Student: Which surface of mouse kininogen-1 does this antibody Fv cover? Here are the sequences.

Target, a cystatin-type domain: TDSPDLEPVLKHSIEHFNNNTDHSHLFTLRKVKSAHRQVVAGLNFDITYTIVQTNCSKERFPSLHGDCVALPNGDDGECRGNLFMDINNKIANFSQSCTLYSGD

Starting binder: VH: QVQLVQSGAEVKKPGSSVKVSCKASGGTFGGVSYSWVRQAPGQGLEYLGYIIPAFNILRYNQKFKGRVTITADKSTSTAYMELSSLRSEDTAVYYCARRPSPDHKDGPFAYWGQGTMVTVSS VL: DVVMTQSPLSLPVTLGQPASISCRSSQSLEDPEGNLYLYWFQQRPGQSPRRLIYKLSNRDSGVPDRFSGSGSGTDFTLKISRVEAEDVGVYYCMQELHSPPTFGQGTKLEIK

Predicted starting complex, target first:
């Protein structure tokens, strides 16, 4: 959806993936496949999304920027995340699992 | 020093599955990638995929299209690779390998297990 | 997939003489910062592979300085300045810029 709450959640999710992989180049969001949210004194999220490896090396770029473009021969991935965002927009109970596909 | 010890040789029939284990010792287990590479008799090396156990991140070579499943058990410091729907061309030595550390920039396949021979024949 | 092509496939060498193994990739292995993601492995008879060189020219710990790697773009070379008996085995190049990582077909080094 166009929810403003979703953008910071996805940014956090992509940053977490990039900080915890040993790939030399950053991944970025490709597509949100589904996003479920529940109002419970804050927001619970269950999100499925896809990511793609970019031409931006981690050595030069600690985080994504507008010039990072998808590598033609890079990995694609699919991730699922669960998290809670409180009324102050602070993220808690974050979990993420991702599968990358190489080739094609 | 990092050591990777793999399970023993297996003989399998076509259409069955095999699961190879790789027990790690002498370093941290969960924060580095554990990769699987195979070598058919008299042939070169072929990448299968990896797992980063601490972060539940998987990578698969699409050539094997769902026949490979990679898992890990952090409590036993063991990575696993399962290959299903076996064919005679899957006969190979299967190796696990890992990076030196999560902070090291020198790339993959620095440490190798001893290999597990899997023979697929009727 | 990026194809890695080695030559020669069989390399008989006299002890004490230099050896040179060529590896060519179907795509450039250089990123925009000039890093080259080319690796060399040695597999002695009956053993697991051993990494010798990472990122073009960096020797792994315990690898003798008679081994050196060089190259650029798509053309790469592993050199052994003076071949010793322990150097017998098959040598593989590998790239890890493009997904998936891919290996050359191997070069079997033998003593004449």
């Amino acid at each position: 959806t166009d929810s403003p709450d979703l953008e910071p959640v996805l940014k956090h999710s992509i940053e977490h993936f990039n900080n915890n992989t040993d790939h030399s180049h950053l991944f970025t969001l490709r597509k949100v496949k589904s996003a479920h949210r529940q109002v419970v004194a804050g927001l619970n999220f269950d999100i499925t999304y896809t990511i793609v490896q970019t031409n931006c090396s981690k050595e030069r770029f600690p985080s994504l920027h507008g010039d990072c473009v998808a590598l033609p021969n890079g990995d694609d991935g699919e991730c699922r995340g669960n998290l809670f965002m409180d009324i102050n927009n602070k993220i808690a109970n974050f979990s993420q699992s991702c599968t990358l596909y190489s080739g094609d | 020093q990092v050591q990777l010890v793999q399970s023993g040789a297996e003989v399998k029939k076509p259409g069955s599955s095999v699961k190879v284990s790789c027990k790690a010792s002498g370093g941290t287990f969960g924060g580095v990638s554990y990769s699987w590479v195979r070598q058919a008799p008299g042939q070169g090396l072929e990448y299968l995929g990896y797992i980063i156990p601490a972060f539940n991140i998987l990578r698969y070579n699409q050539k094997f299209k769902g026949r490979v499943t990679i898992t890990a058990d952090k409590s036993t410091s063991t990575a696993y690779m399962e290959l299903s729907s076996l064919r005679s061309e899957d006969t190979a030595v299967y190796y696990c390998a890992r990076r030196p550390s999560p902070d090291h920039k020198d790339g993959p396949f620095a440490y190798w297990g001893q290999g597990t021979m899997v023979t697929v024949s009727s | 997939d990026v194809v890695m092509t080695q030559s020669p496939l069989s390399l008989p060498v006299t002890l004490g003489q230099p050896a040179s193994i060529s590896c060519r990739s179907s795509q450039s292995l250089e990123d925009p910062e000039g890093n080259l993601y080319l690796y060399w492995f040695q597999q002695r008879p009956g053993q697991s592979p051993r990494r010798l060189i990472y990122k073009l020219s960096n020797r792994d710990s315990g690898v003798p300085d008679r081994f050196s790697g060089s190259g650029s773009g798509t053309d790469f070379t592993l050199k052994i300045s003076r071949v010793e008996a322990e150097d017998v085995g098959v040598y593989y190049c590998m790239q890890e810029l493009h997904s998936p990582p891919t290996f050359g077909q191997g070069t079997k080094l033998e003593i004449k």

Tutor: It covers a helix and the loop after it, around D22, a strand around C98, and loops bearing E59, R60 and D75. Binder residues are marked heavy or light and numbered sequentially along each chain; unmarked residues are the target's. All structures and binding effects here are computed predictions, not measurements.

Student: In the first trial, is binding lower or higher after heavy R59F?

Tutor: Essentially the same, as predicted. Phenylalanine gives up arginine's salt bridge to D75 but rests against D75, Y101 and S102 as well as H23 and L100, apparently an even trade. The starting design remains the parent, our running best.

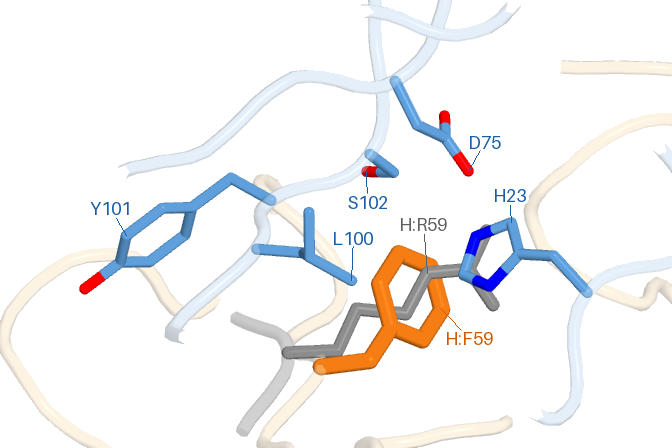
Heavy R59F beside H23, D75 and L100, with the old side chain gray, the new one orange and target residues blue. Only one of the repeated predictions is pictured each time, with dashes for its possible hydrogen bonds; the text counts only contacts that most of the models share.

Student: What is the consequence of heavy L58I/R59F?

Tutor: Slightly enhanced predicted binding, making this the parent. Isoleucine keeps the backbone hydrogen bonds to C98 and L100 but loses contact with T99. Since heavy R59F alone is neutral, isoleucine seems to tip the balance, though the contacts do not show why.

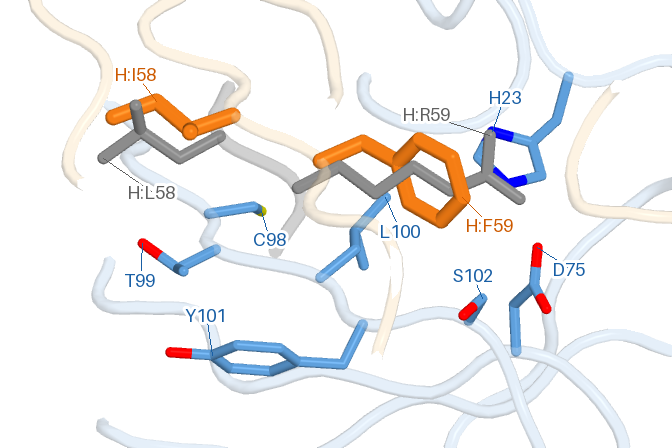
Heavy L58I/R59F with H23, D75 and C98 through S102.

Student: How does heavy F55S/F59H affect the favorability of binding?

Tutor: It is predicted to be unaffected, so the parent stays. Serine adds hydrogen bonds to N20; histidine bonds to D75 but leaves Y101. Polar gains may offset lost packing.

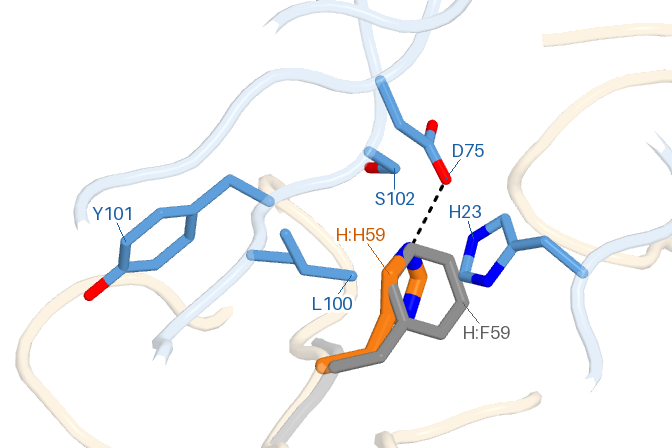
Heavy F59H near H23, D75 and Y101.

Student: Does heavy F55Y/light L38R strengthen or weaken the complex?

Tutor: It strengthens the modelled complex, and both mutations carry forward. Tyrosine keeps a ring against N20, adds a hydrogen bond to it and reaches H16 on the helix. Light position 38 makes no steady contact before or after, but its contribution cannot be separated.

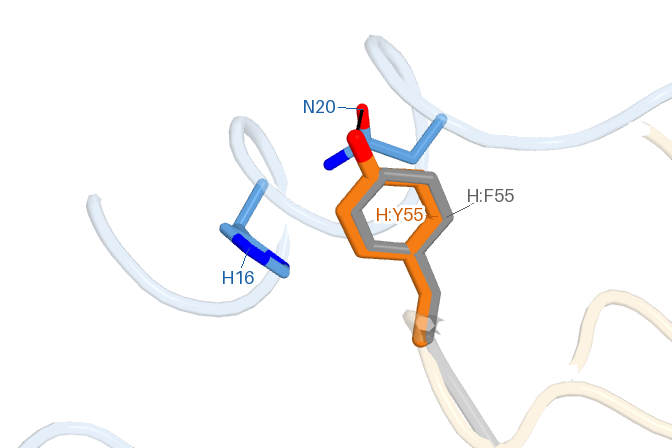
Heavy F55Y beside H16 and N20.

Student: Would heavy I57T/light Y37K bind any differently from the parent?

Tutor: No real difference is expected, so neither is kept. The smaller threonine holds F17 but loses N20 and T21. Lysine adds a salt bridge to E59, perhaps compensating.

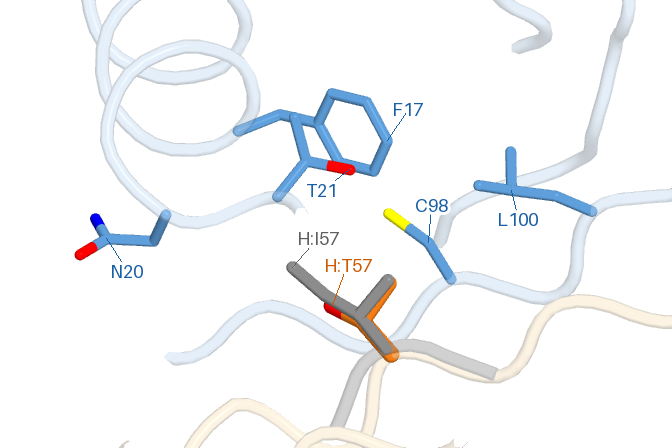
Heavy I57T with F17, N20 and T21.

Student: Is binding lower or higher after heavy F59V/light E33W?

Tutor: Far lower in the prediction, and the pair is dropped. Valine retains H23 and L100 but falls short of D75, Y101 and S102. Tryptophan lies against R60 and F61, sacrificing the R60 salt bridge. Either loss could matter.

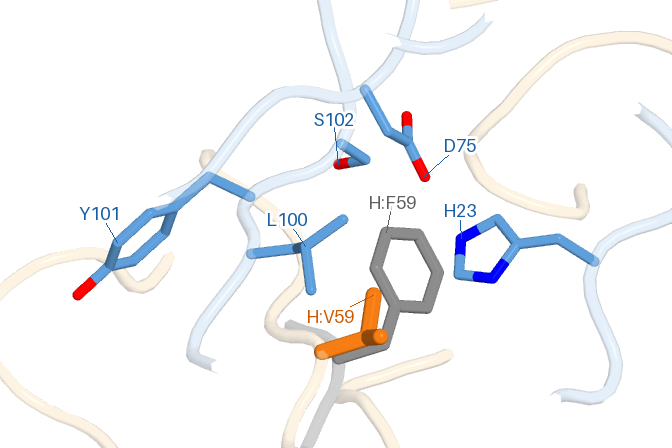
Heavy F59V among H23, D75 and L100 through S102.

Student: Summarize what heavy S33Y does.

Tutor: It reduces predicted binding, so serine stays. Serine hydrogen-bonds to D22; tyrosine bonds to that residue's backbone and touches T21, while heavy Y50 loses its packing against D22 and H23. The bulky ring probably crowds this loop.

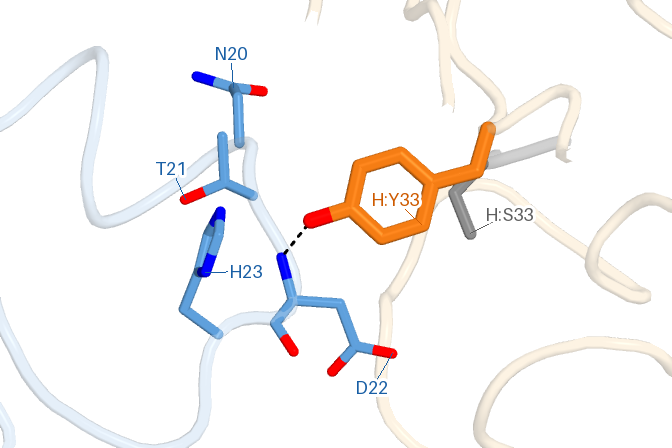
Heavy S33Y beside T21, D22 and H23.

Student: How does favorability respond to heavy N56D/heavy F59R/light S99T?

Tutor: Computed favorability falls sharply, and the parent stands. Aspartate adds a hydrogen bond to S97, and threonine adds packing around D75. Arginine restores the D75 salt bridge but loses H23, Y101 and S102. Arginine and phenylalanine tie in the first trial, so that reversal alone is no clear explanation.

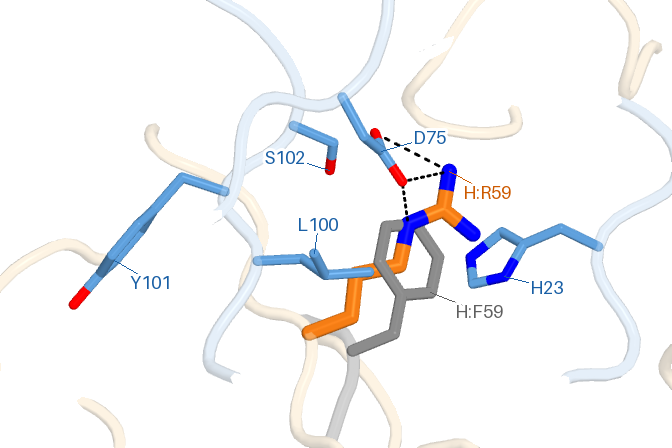
Heavy F59R with H23, D75 and L100.

Student: Does heavy S33K/N56Q strengthen or weaken the complex?

Tutor: It is predicted to weaken it and is discarded. Glutamine preserves asparagine's contacts with S97 and C98. Lysine gains a salt bridge to D22, yet neighboring packing on N20, D22 and H23 slips, suggesting that its length costs more than its charge earns.

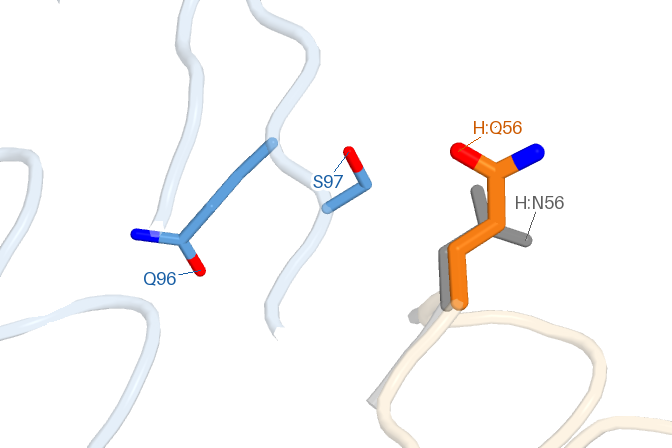
Heavy N56Q beside Q96 and S97.

Student: Would heavy P53Q/light E33D/light E96K bind any differently?

Tutor: Yes, more strongly by prediction, and this becomes the parent. At light 96, glutamate only grazes S24, whereas lysine hydrogen-bonds to the backbone of D22 and, through its own backbone, to S24. A positive charge plausibly suits this acidic spot. Light D33 still touches S57 and R60 but lacks the salt bridge, and heavy 53 has no steady contact either way. No mutation earns sole credit.

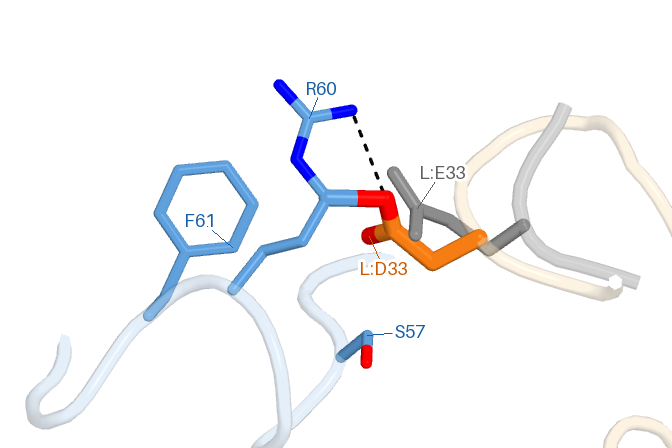
Light E33D with S57, R60 and F61.

Student: Is binding lower or higher after heavy P100K/light L29Y/light L97A?

Tutor: Neither, as modelled, so the parent holds. The first two positions have no lasting target contact with either residue. Alanine only brushes S24 and H25, where leucine has a backbone hydrogen bond and packing, respectively. A new salt bridge from light D31 to R60 may compensate.

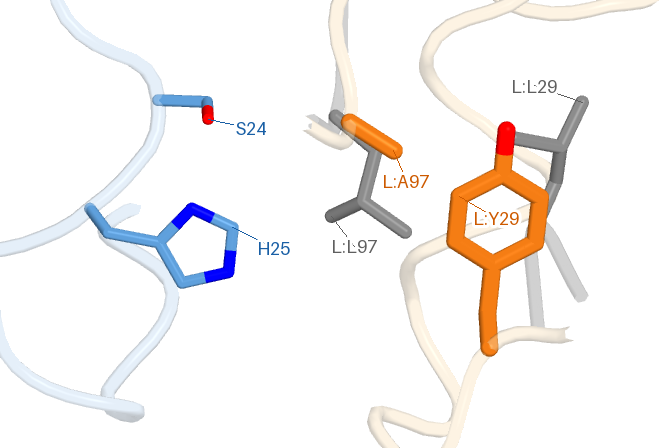
Light L29Y/L97A, with S24 and H25.

Student: What follows from heavy S35K/light D33F?

Tutor: Unaltered predicted binding, and neither is retained. Lysine newly reaches D22 with a salt bridge, but heavy S33 loses its hydrogen bond there. Phenylalanine exchanges S57 for E59 while keeping R60. These trades seem to cancel.

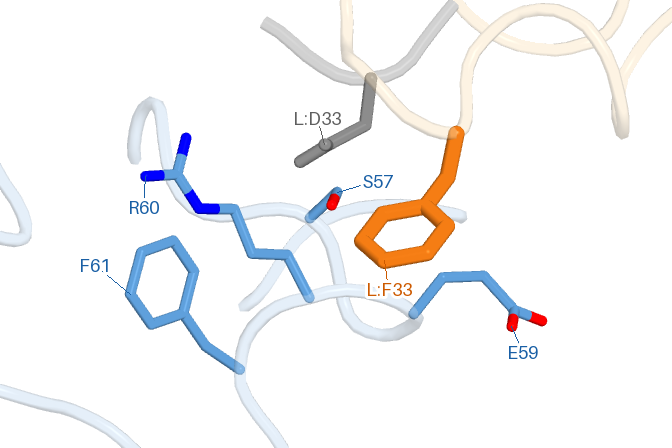
Light D33F near S57, E59 and R60.

Student: How is favorability affected by heavy I58V?

Tutor: It is computed to be about the same, so isoleucine stays. Valine touches T99 and keeps the bonds to C98 and L100, consistent with a position working mainly through its backbone.

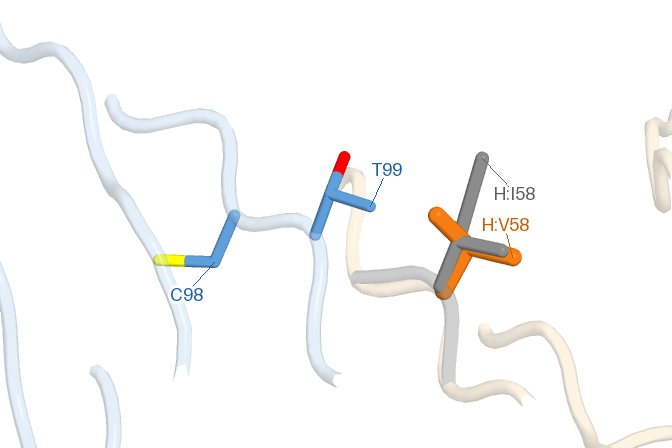
Heavy I58V beside C98 and T99.

Student: Does heavy I57Y/heavy F59V/light D33Q strengthen or weaken the complex?

Tutor: It greatly weakens the predicted complex and is set aside. Tyrosine loses N20 but gains hydrogen bonds to H16, F17 and Q96; glutamine keeps S57 and R60. Valine again abandons D75, Y101 and S102, making it a suspect, though it is not tested alone.

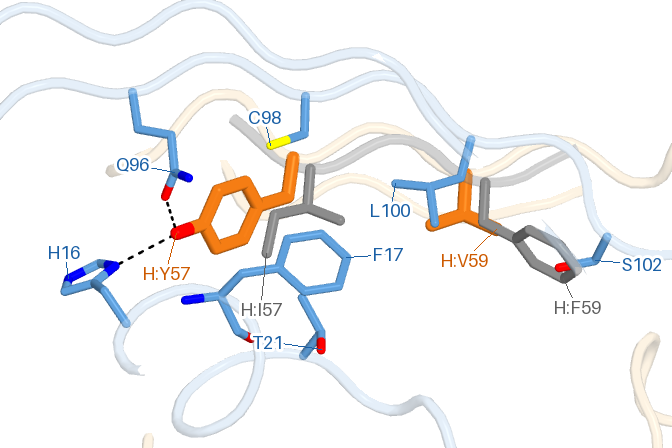
Heavy I57Y/F59V with H16, F17, Q96 and L100.

Student: Would light G34V bind any differently from the parent?

Tutor: Yes, stronger binding is predicted, giving a new parent. Glycine has no steady contact, while valine nestles against E59 and R60, probably using the hydrocarbon stems of those charged side chains. Light D31 also picks up S57 and R60, although some contact with S24 is lost.

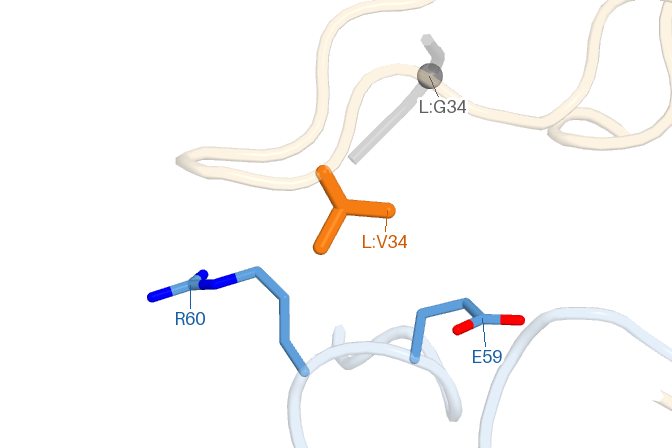
Light G34V beside E59 and R60, with the old binder laid onto the new pose.

Student: Is binding lower or higher after heavy S33H/heavy R99Y/light Y37N?

Tutor: Lower, by prediction, so the parent remains. Histidine bonds to the backbone of D22, tyrosine replaces arginine's D22 salt bridge with a hydrogen bond, and asparagine loses E59. Heavy Y50 also lets go of D22, suggesting a disturbed fit around that aspartate.

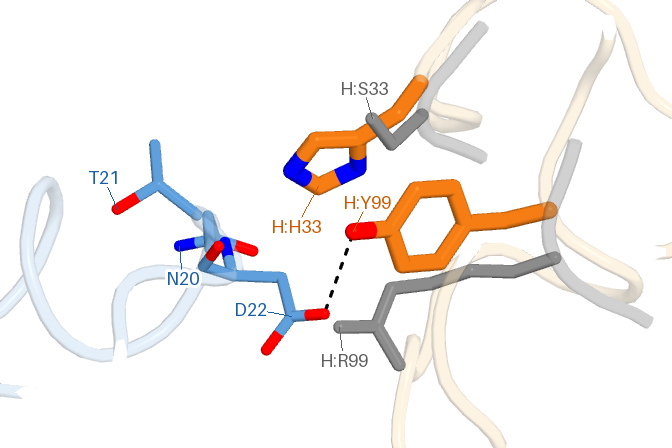
Heavy S33H/R99Y with N20, T21 and D22.

Student: Which design is best overall?

Tutor: The one carrying heavy P53Q/F55Y/L58I/R59F and light E33D/G34V/L38R/E96K. It is predicted to bind far better than the start, with a confidently modelled interface.

Its sequence: VH: QVQLVQSGAEVKKPGSSVKVSCKASGGTFGGVSYSWVRQAPGQGLEYLGYIIQAYNIIFYNQKFKGRVTITADKSTSTAYMELSSLRSEDTAVYYCARRPSPDHKDGPFAYWGQGTMVTVSS VL: DVVMTQSPLSLPVTLGQPASISCRSSQSLEDPDVNLYRYWFQQRPGQSPRRLIYKLSNRDSGVPDRFSGSGSGTDFTLKISRVEAEDVGVYYCMQKLHSPPTFGQGTKLEIK

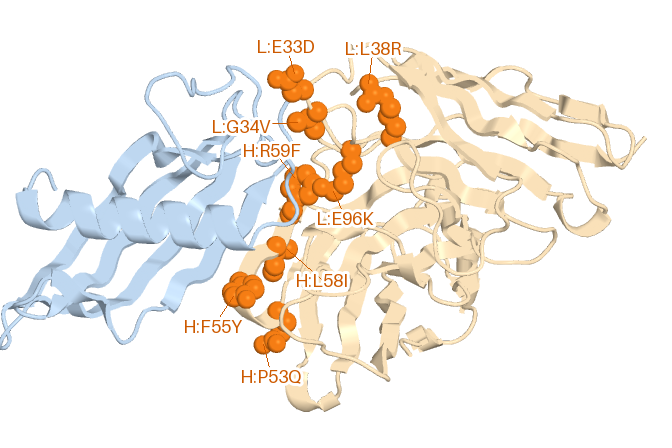
The final complex, with the target pale blue, the binder pale orange and side chains that differ from the start as orange spheres.

Student: So what does this target want from a binder?

Tutor: The predictions favor backbone pairing from heavy 56, 58 and 60 along C98 to S102, with isoleucine or valine at heavy 58. They favor tyrosine at heavy 55 and isoleucine at heavy 57 against the helix, and a far-reaching side chain such as phenylalanine at heavy 59. Around D22, they favor small heavy S33, aromatic heavy Y50, and positive heavy R99 and light K96. Against E59 and R60, they favor valine at light 34.

They argue against bulk at heavy 33 and, less directly, valine at heavy 59 or losing heavy R99. Many of these preferences come from combined mutations and remain inferences. An added salt bridge is no guarantee of better predicted binding, especially when neighboring contacts give way.